# Side-chain swaps in an antibody Fv against a DUF6471 protein

The target is a DUF6471 domain-containing protein from Pseudomonadota, possibly a single domain of it: MVDWYQVAGNVLRAELARQGISYRQLATLLAGIGVSETQRSIANKMSRGSFSFAFFLQCMRALGRMDFRVDLTDIS

The starting Fv, numbered sequentially along its heavy chain (HC) and light chain (LC), is: VH: EVQLVESGGDLVKPGGSLKLSCAASGFTFSSYLMSWVRQTPDKRLEWVATITQDGDDTYYPDSVKGRFTISRDNAKNTLYLQMSSLKSEDSAMYYCARISYSLGRAFGYWGQGTLVTVSA VL: DIVMTQSPSSLTVTAGEKVTMSCTSSQSDERNRYRNNFLTWYQQKPGQPPKVLIYWVSKRASGVPDRFTGSGSGTDFTLTISSVQAEDLAVYYCQNGNLLNPTFGGGTKLELK

Modelled complex:
Amino acid sequence: MVDWYQVAGNVLRAELARQGISYRQLATLLAGIGVSETQRSIANKMSRGSFSFAFFLQCMRALGRMDFRVDLTDIS
Amino acid sequence: EVQLVESGGDLVKPGGSLKLSCAASGFTFSSYLMSWVRQTPDKRLEWVATITQDGDDTYYPDSVKGRFTISRDNAKNTLYLQMSSLKSEDSAMYYCARISYSLGRAFGYWGQGTLVTVSA
Amino acid sequence: DIVMTQSPSSLTVTAGEKVTMSCTSSQSDERNRYRNNFLTWYQQKPGQPPKVLIYWVSKRASGVPDRFTGSGSGTDFTLTISSVQAEDLAVYYCQNGNLLNPTFGGGTKLELK
């Protein structure tokens, strides 16, 4: 059975890894767009995978993504 | 109105130390990332330090890392730059700048600067 | 560090002319190219600190006249002034928007005849 919370966390973790951004750095980038988050809160959200879609969008904006696409065909 | 007023610029000898201050007013200082940016005599702009709202994280380019320390006192609405092991290439106008999230994380507000001259 | 290369280093033009200046980012790695989307243009008039002119590549800051246009994508960016006015005498800087290590171009000095 697919753990969709783990899939969500993995999608965001993969983007951070692709850009070489740590959770501490993500907190700083989010602060740069007016979003208050801590390294610890980010880590908890990523571990649970139950973060809001709004949080995901904030992360994409902070990372400079003008658009984003998720490929769901290979979810196991 | 946002105001940033730098002070502490001086003439110093190579290897010397200097501490710059920036008095902030007109905004909630503790809510913003703050930076120092310098302009060298040839008009080149160079970022030198950034500090997070609570002071927990600091960032520096390699050119000043280990020599400069950015800090803040949120109770006094003041940003600091402690400079040590100064070199002639550190001579510049030093600006205090606020990161403005409504302007794409740009340096949205700048002070008038304080002049640092490093000369034998 | 990302090198921002501006061209030309200076321009002398007549009021009313169209001016175009370029900014190129050394950040070509696809993994980090999204950071170029925070590309910022500053205007610095004599005796003043820099002022944000354009952010997010193409968004004009408040109070900036619509004769100023930012454009570009990937690694290549352009600032255009459609009809130069006397008050546009300044040095123009581009900046990568990498909050963790921002870097500036060398500037383009605009002068009027």

All structures here are computed rather than measured, so every effect on binding is a prediction.

## 1. HC 101 and LC 37

Swapping HC Tyr101 to Leu and LC Asn37 to Lys makes predicted binding much weaker than for the starting design, which remains the reference. The CDR-H3 tyrosine lay against target Ile33 and Gly34, while the CDR-L1 asparagine hydrogen-bonded to the backbone of target Gly64. The candidate has no reliable pose, and either swap could be responsible.

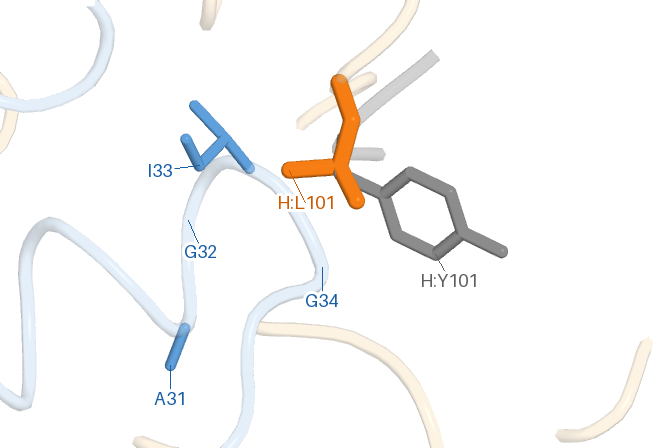
HC Tyr101 to Leu near target Ile33 and Gly34, with the old side chain gray, the new one orange and target residues blue. Here and below, any dashes link polar atoms that lie close in one sampled model; the text follows the consensus of the predictions, so the two can differ.

## 2. LC 38

LC Phe38 to Ile leaves predicted affinity about level and is not kept. The smaller CDR-L1 side chain still meets target Gly64 but loses Ala62. New contacts elsewhere, including a hydrogen bond from HC Arg105 to the backbone of target Leu29, may compensate.

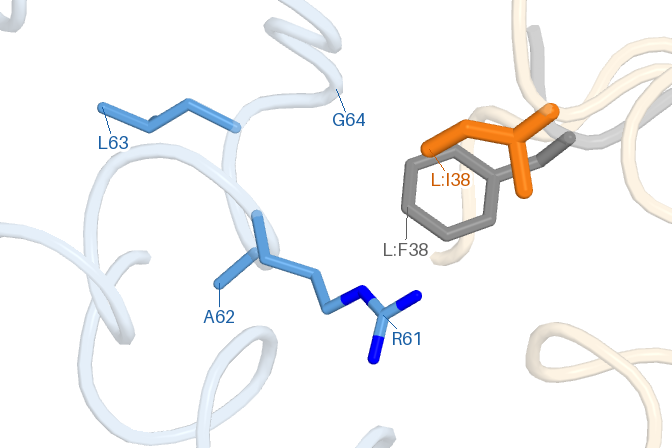
LC Phe38 to Ile beside target Ala62 and Gly64.

## 3. HC 33, HC 101 and LC 56

With HC Leu33 to Ile, HC Tyr101 to Thr and LC Trp56 to Gln, the modelled interaction gets far weaker. The original residues covered target Ala31, Ile33 and Gly34, and Arg61 and Met66, respectively. No dependable pose emerges, perhaps because two broad aromatic surfaces disappear together. The reference stands.

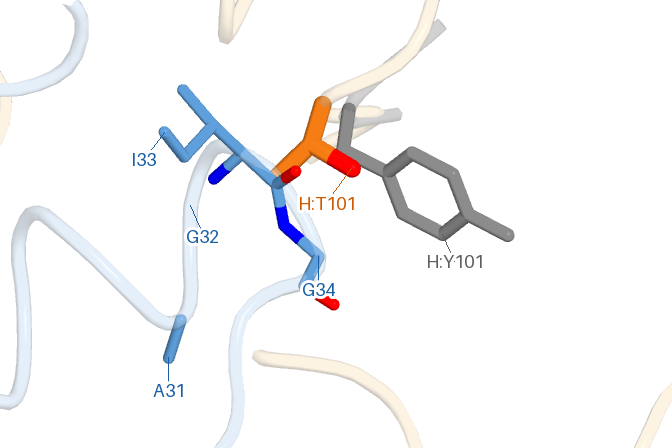
HC Tyr101 to Thr, laid onto the earlier pose, near target Ile33 and Gly34.

## 4. LC 30

Predicted binding is essentially unchanged by LC Glu30 to Arg, which is set aside. A backbone hydrogen bond from this CDR-L1 residue to target Arg18 disappears, and the arginine finds no lasting partner. Tolerance of a charge reversal suggests a peripheral position.

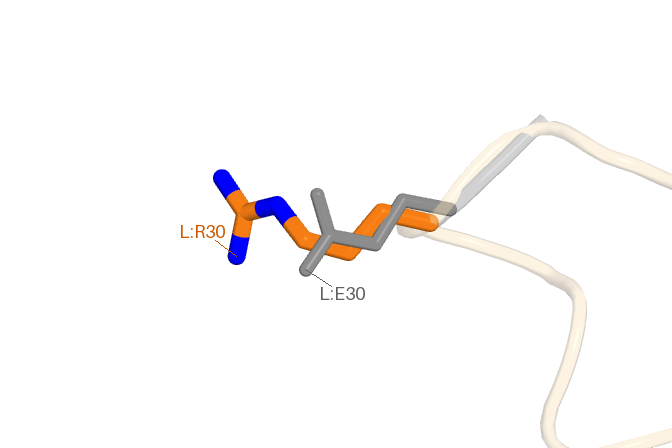
LC Glu30 to Arg, with no target residue close enough to draw.

## 5. HC 104 and LC 32

HC Gly104 to Leu with LC Asn32 to Ser gives stronger predicted binding, and this candidate becomes the reference. The leucine extends CDR-H3 just to target Arg61, while the serine gives up a faint contact with target Gln19. HC Ile99 and HC Tyr101 now meet target Gly32, although LC Asn37 loses its hydrogen bond. Added nonpolar surface may help, but neither swap is tested alone.

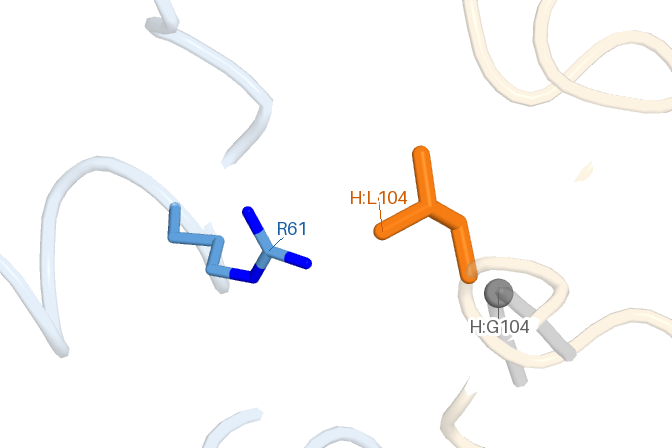
HC Gly104 to Leu beside target Arg61.

## 6. HC 57 and LC 34

Predicted affinity is lower after HC Asp57 to Tyr and LC Tyr34 to Ile, so both are dropped. In CDR-H2, tyrosine still touches target Arg24 but cannot reproduce aspartate's salt bridge. In CDR-L1, isoleucine meets target Gln19 instead of Arg18, Gly64 and Arg65, and lacks a hydroxyl to hydrogen-bond with Arg65. Either polar loss could matter.

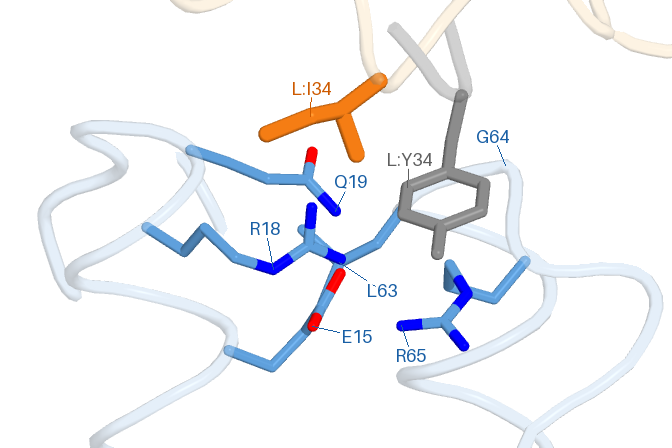
LC Tyr34 to Ile among target Arg18, Gln19, Gly64 and Arg65.

## 7. HC 99 and LC 35

Combining HC Ile99 to Leu and LC Arg35 to Leu weakens the modelled interaction, and the reference holds. HC Leu99 only grazes target Gly32, where isoleucine fitted closely. LC Leu35 cannot make arginine's hydrogen bond to target Gln19. Both shape and polarity plausibly contribute.

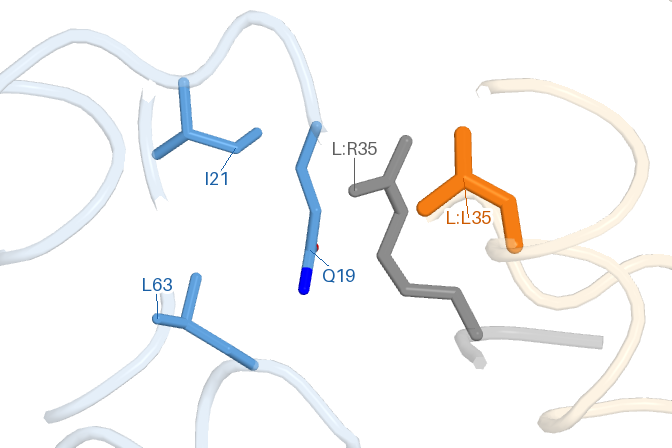
LC Arg35 to Leu near target Gln19, Ile21 and Leu63.

## 8. HC 101

HC Tyr101 to Gln raises predicted affinity and is carried into the reference. Glutamine keeps contact with target Ile33 and Gly34 but releases Gly32, which HC Leu33 now touches. LC Phe38 also gains target Leu63, while some other contacts lapse. A slimmer, flexible side chain may settle more easily where this target helix turns into a loop.

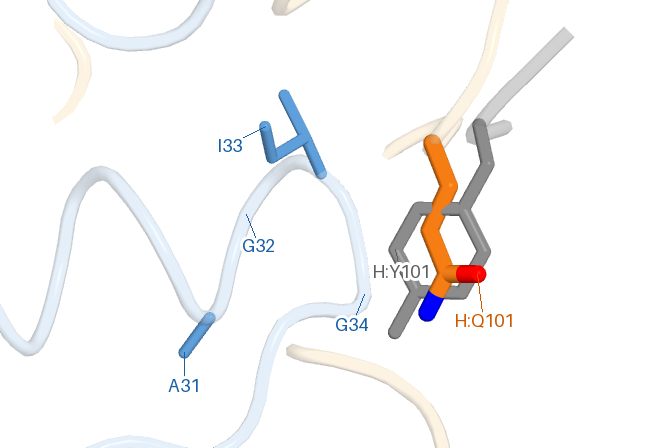
HC Tyr101 to Gln against target Gly32, Ile33 and Gly34.

## 9. HC 33, HC 57 and LC 100

For HC Leu33 to Gly, HC Asp57 to Asn and LC Leu100 to Phe, predicted binding is far weaker, and none is retained. The swaps remove the side chain covering target Ala31 and Gly32, neutralize the partner of target Arg24, and add bulk beside target Gln25 and Thr28. All affect the same helical stretch, but without a trustworthy pose their effects cannot be separated.

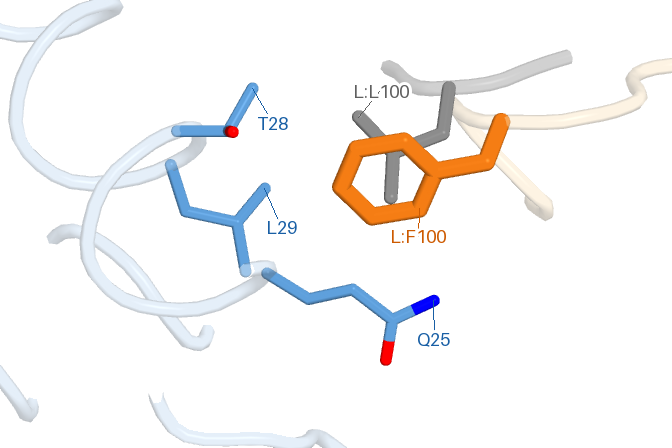
LC Leu100 to Phe near target Gln25, Thr28 and Leu29.

## 10. HC 102 and LC 38

The modelled interaction gets weaker with HC Ser102 to Tyr and LC Phe38 to Leu, leaving the reference unchanged. HC 102 gains a backbone hydrogen bond to target Arg61, but LC Leu38 loses target Leu63 and scarcely reaches Gly64. Poorer packing may outweigh the new bond, though the earlier tolerance of isoleucine shows that LC 38 need not always be aromatic.

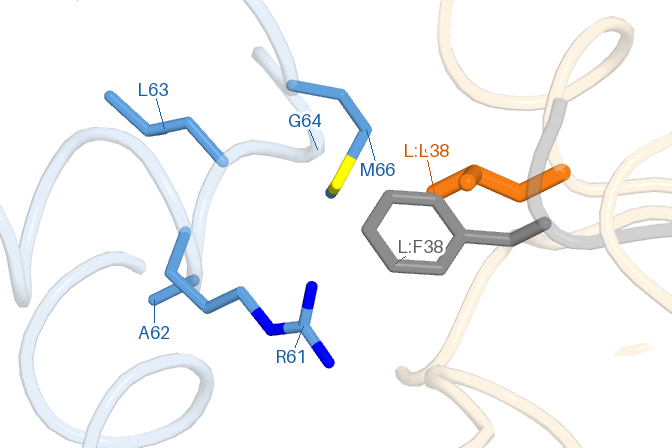
LC Phe38 to Leu beside target Leu63 and Gly64.

## 11. HC 101, HC 102 and HC 104

HC Gln101 to Tyr, HC Ser102 to Glu and HC Leu104 to Phe together lower predicted affinity and are discarded. Tyrosine touches the same target residues as glutamine, glutamate finds no steady partner, and phenylalanine meets target Arg61 where leucine had come to rest on Met66. The result fits the preference for HC Gln101, although the other swaps may contribute.

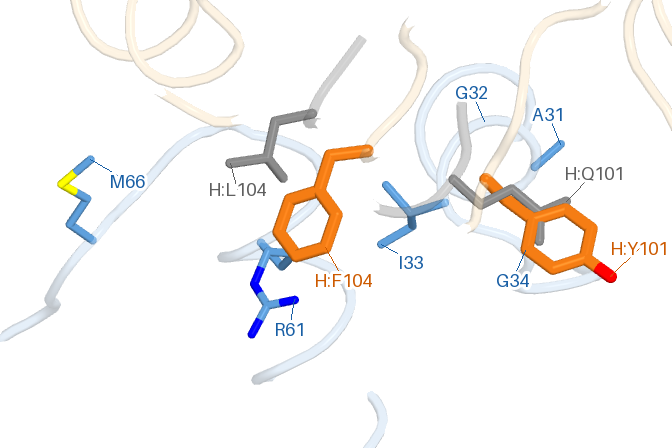
HC Gln101 to Tyr and HC Leu104 to Phe, with target Ile33, Gly34, Arg61 and Met66.

## 12. HC 52, HC 59 and LC 31

Predicted binding is much weaker with HC Thr52 to Lys, HC Tyr59 to Asp and LC Arg31 to Tyr, so the reference stays. The lysine reaches target Ala31 and hydrogen-bonds to the Glu37 backbone, the aspartate forms a salt bridge with target Arg24, and LC 31 still meets target Gln19. However, HC Tyr59's packing and hydrogen bond at target Thr28 are gone. The new polar links apparently cannot offset this and other lost packing.

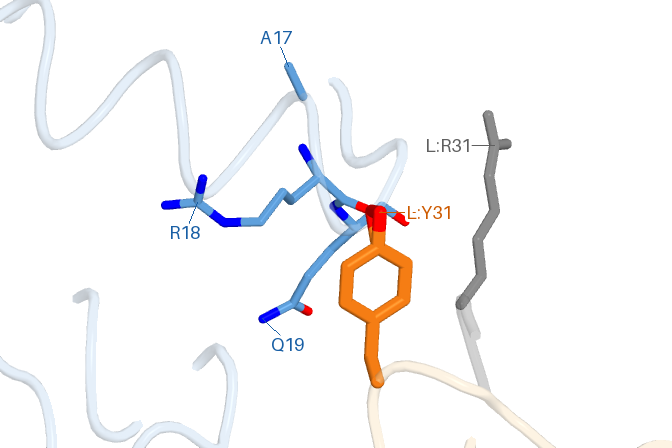
LC Arg31 to Tyr near target Arg18 and Gln19, with the old binder laid onto the new pose.

## 13. HC 34

HC Met34 to Pro makes no appreciable difference to predicted affinity and is not adopted here. Neither residue at this CDR-H1 position holds a contact with the target. HC Gln53 loses a hydrogen bond to the backbone of target Ala31, apparently at little cost.

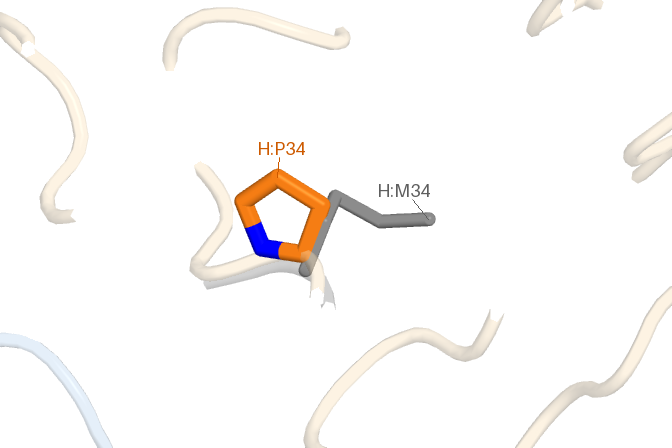
HC Met34 to Pro, with no target residue within drawing range.

## 14. HC 33 and HC 59

After HC Leu33 to Asn and HC Tyr59 to Leu, the modelled interaction is far weaker, and both are rejected. A polar amide replaces the nonpolar cover over target Ala31 and Gly32, and leucine has no hydroxyl for target Thr28. These mismatches could explain why the pose becomes uncertain.

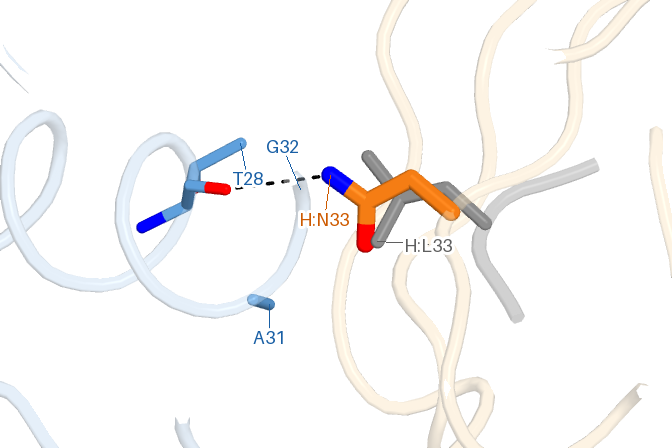
HC Leu33 to Asn near target Thr28, Ala31 and Gly32.

## 15. HC 57 and LC 100

Pairing HC Asp57 to Thr with LC Leu100 to Ser sharply lowers predicted affinity, and the reference is retained. Threonine gives up the salt bridge to target Arg24 and merely brushes Thr28. The small, polar serine in CDR-L3 loses leucine's contacts with target Gln25 and Thr28. Charge pairing and packing vanish together, so their shares are unknown.

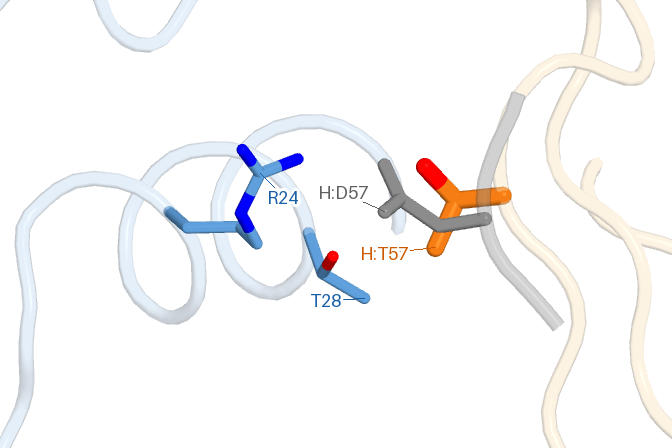
HC Asp57 to Thr beside target Arg24 and Thr28.

## 16. HC 101, LC 34 and LC 99

HC Gln101 to Glu, LC Tyr34 to Pro and LC Leu99 to Ala make predicted binding much weaker and go no further. They put a charge beside target Ile33, remove the ring and hydroxyl that engaged target Gly64 and Arg65, and shorten the side chain touching target Leu29. No convincing pose remains to distinguish these possible causes.

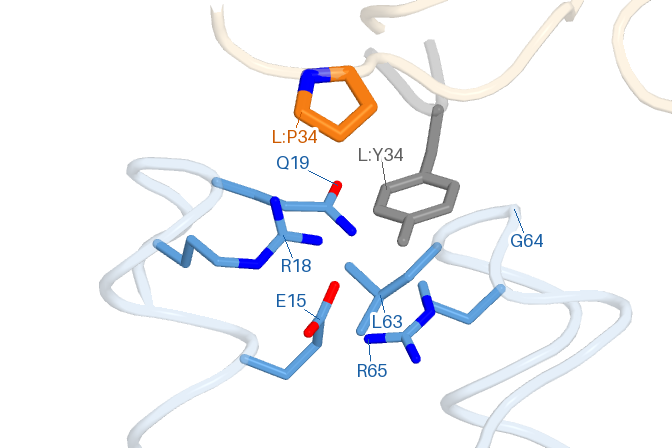
LC Tyr34 to Pro, laid onto the earlier pose, near target Gly64 and Arg65.

## 17. HC 34, HC 105 and LC 99

With HC Met34 to Pro, HC Arg105 to Gly and LC Leu99 to Ile, the modelled interaction gets stronger, and all three enter the reference. The proline still sits away from the target. Glycine forfeits arginine's hydrogen bond to the backbone of target Ala62, while isoleucine contacts target Thr28 as well as Leu29. HC Thr52 gains target Thr28, and HC Leu104 shifts from target Met66 to Ile33. Removing a bulky side chain may let its neighbors fit better.

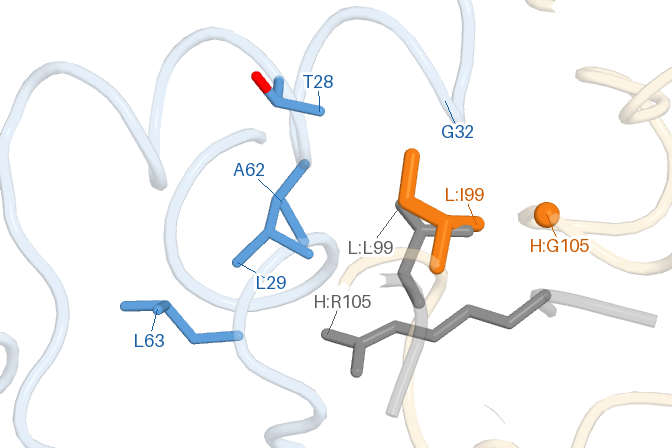
LC Leu99 to Ile and HC Arg105 to Gly, with target Thr28, Leu29, Gly32 and Ala62.

## 18. HC 105

Predicted affinity is far lower when HC Gly105 to Arg is made alone, so glycine stays. The hydrogen bond to target Ala62 returns, but HC Thr52 loses target Thr28, and HC Leu104 moves from target Ile33 back to Met66. This isolates glycine's advantage in this background and suggests that arginine's bulk or charge costs more than its hydrogen bond repays.

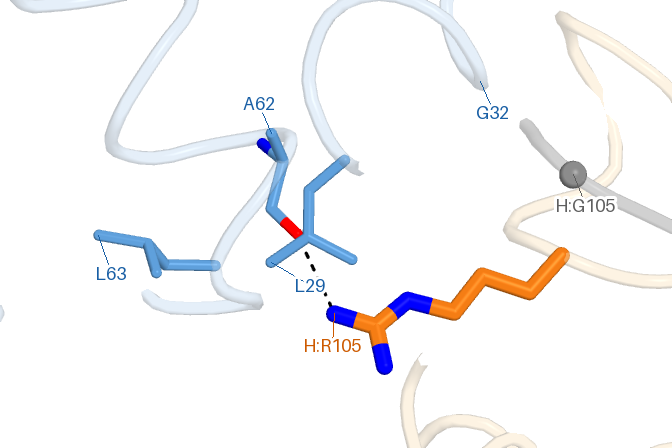
HC Gly105 to Arg among target Leu29, Gly32, Ala62 and Leu63.

## What this target wants from a binder

Candidate 17 is the best overall, with a confidently modelled interface and far stronger predicted binding than the start: VH: EVQLVESGGDLVKPGGSLKLSCAASGFTFSSYLPSWVRQTPDKRLEWVATITQDGDDTYYPDSVKGRFTISRDNAKNTLYLQMSSLKSEDSAMYYCARISQSLLGAFGYWGQGTLVTVSA VL: DIVMTQSPSSLTVTAGEKVTMSCTSSQSDERSRYRNNFLTWYQQKPGQPPKVLIYWVSKRASGVPDRFTGSGSGTDFTLTISSVQAEDLAVYYCQNGNILNPTFGGGTKLELK

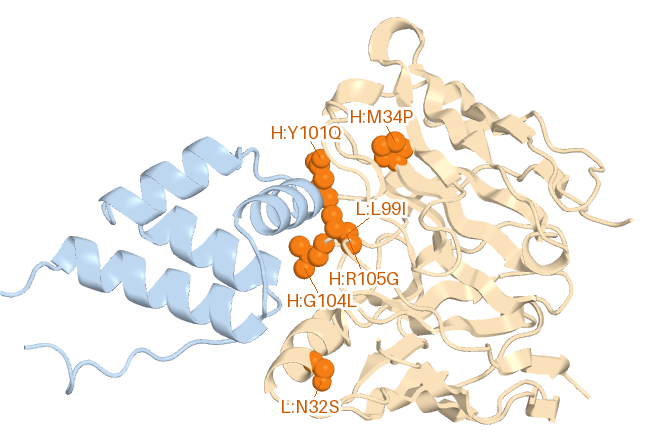
The final complex, with the target pale blue, the binder pale orange and side chains that differ from the start as orange spheres.

Along the target stretch from Arg24 to Gly34, the predictions favor an acidic HC Asp57 facing Arg24, and the ring and hydroxyl of HC Tyr59 at Thr28. Aliphatic HC Leu33, LC Ile99 and LC Leu100 cover the surface around target Gln25, Thr28, Leu29 and Ala31. On the other side, LC Tyr34, LC Phe38 and LC Trp56 provide aromatic cover for target Ala62 through Met66, with hydrogen bonds from LC Tyr34 to target Arg65 and from LC Asn37 to the Gly64 backbone. Most of these preferences rest on grouped swaps.

The clearest evidence concerns CDR-H3, where the predictions favor glutamine over tyrosine at HC 101 and glycine over arginine at HC 105. HC Leu104 fits between target Ile33 and Arg61, though its own contribution is untested. LC 30 and HC 34 appear more tolerant.

The predictions argue against removing the charge at HC 57, shrinking the nonpolar contacts along the helix, or crowding HC 105. An extra hydrogen bond or salt bridge is not expected to help if it disrupts the surrounding fit.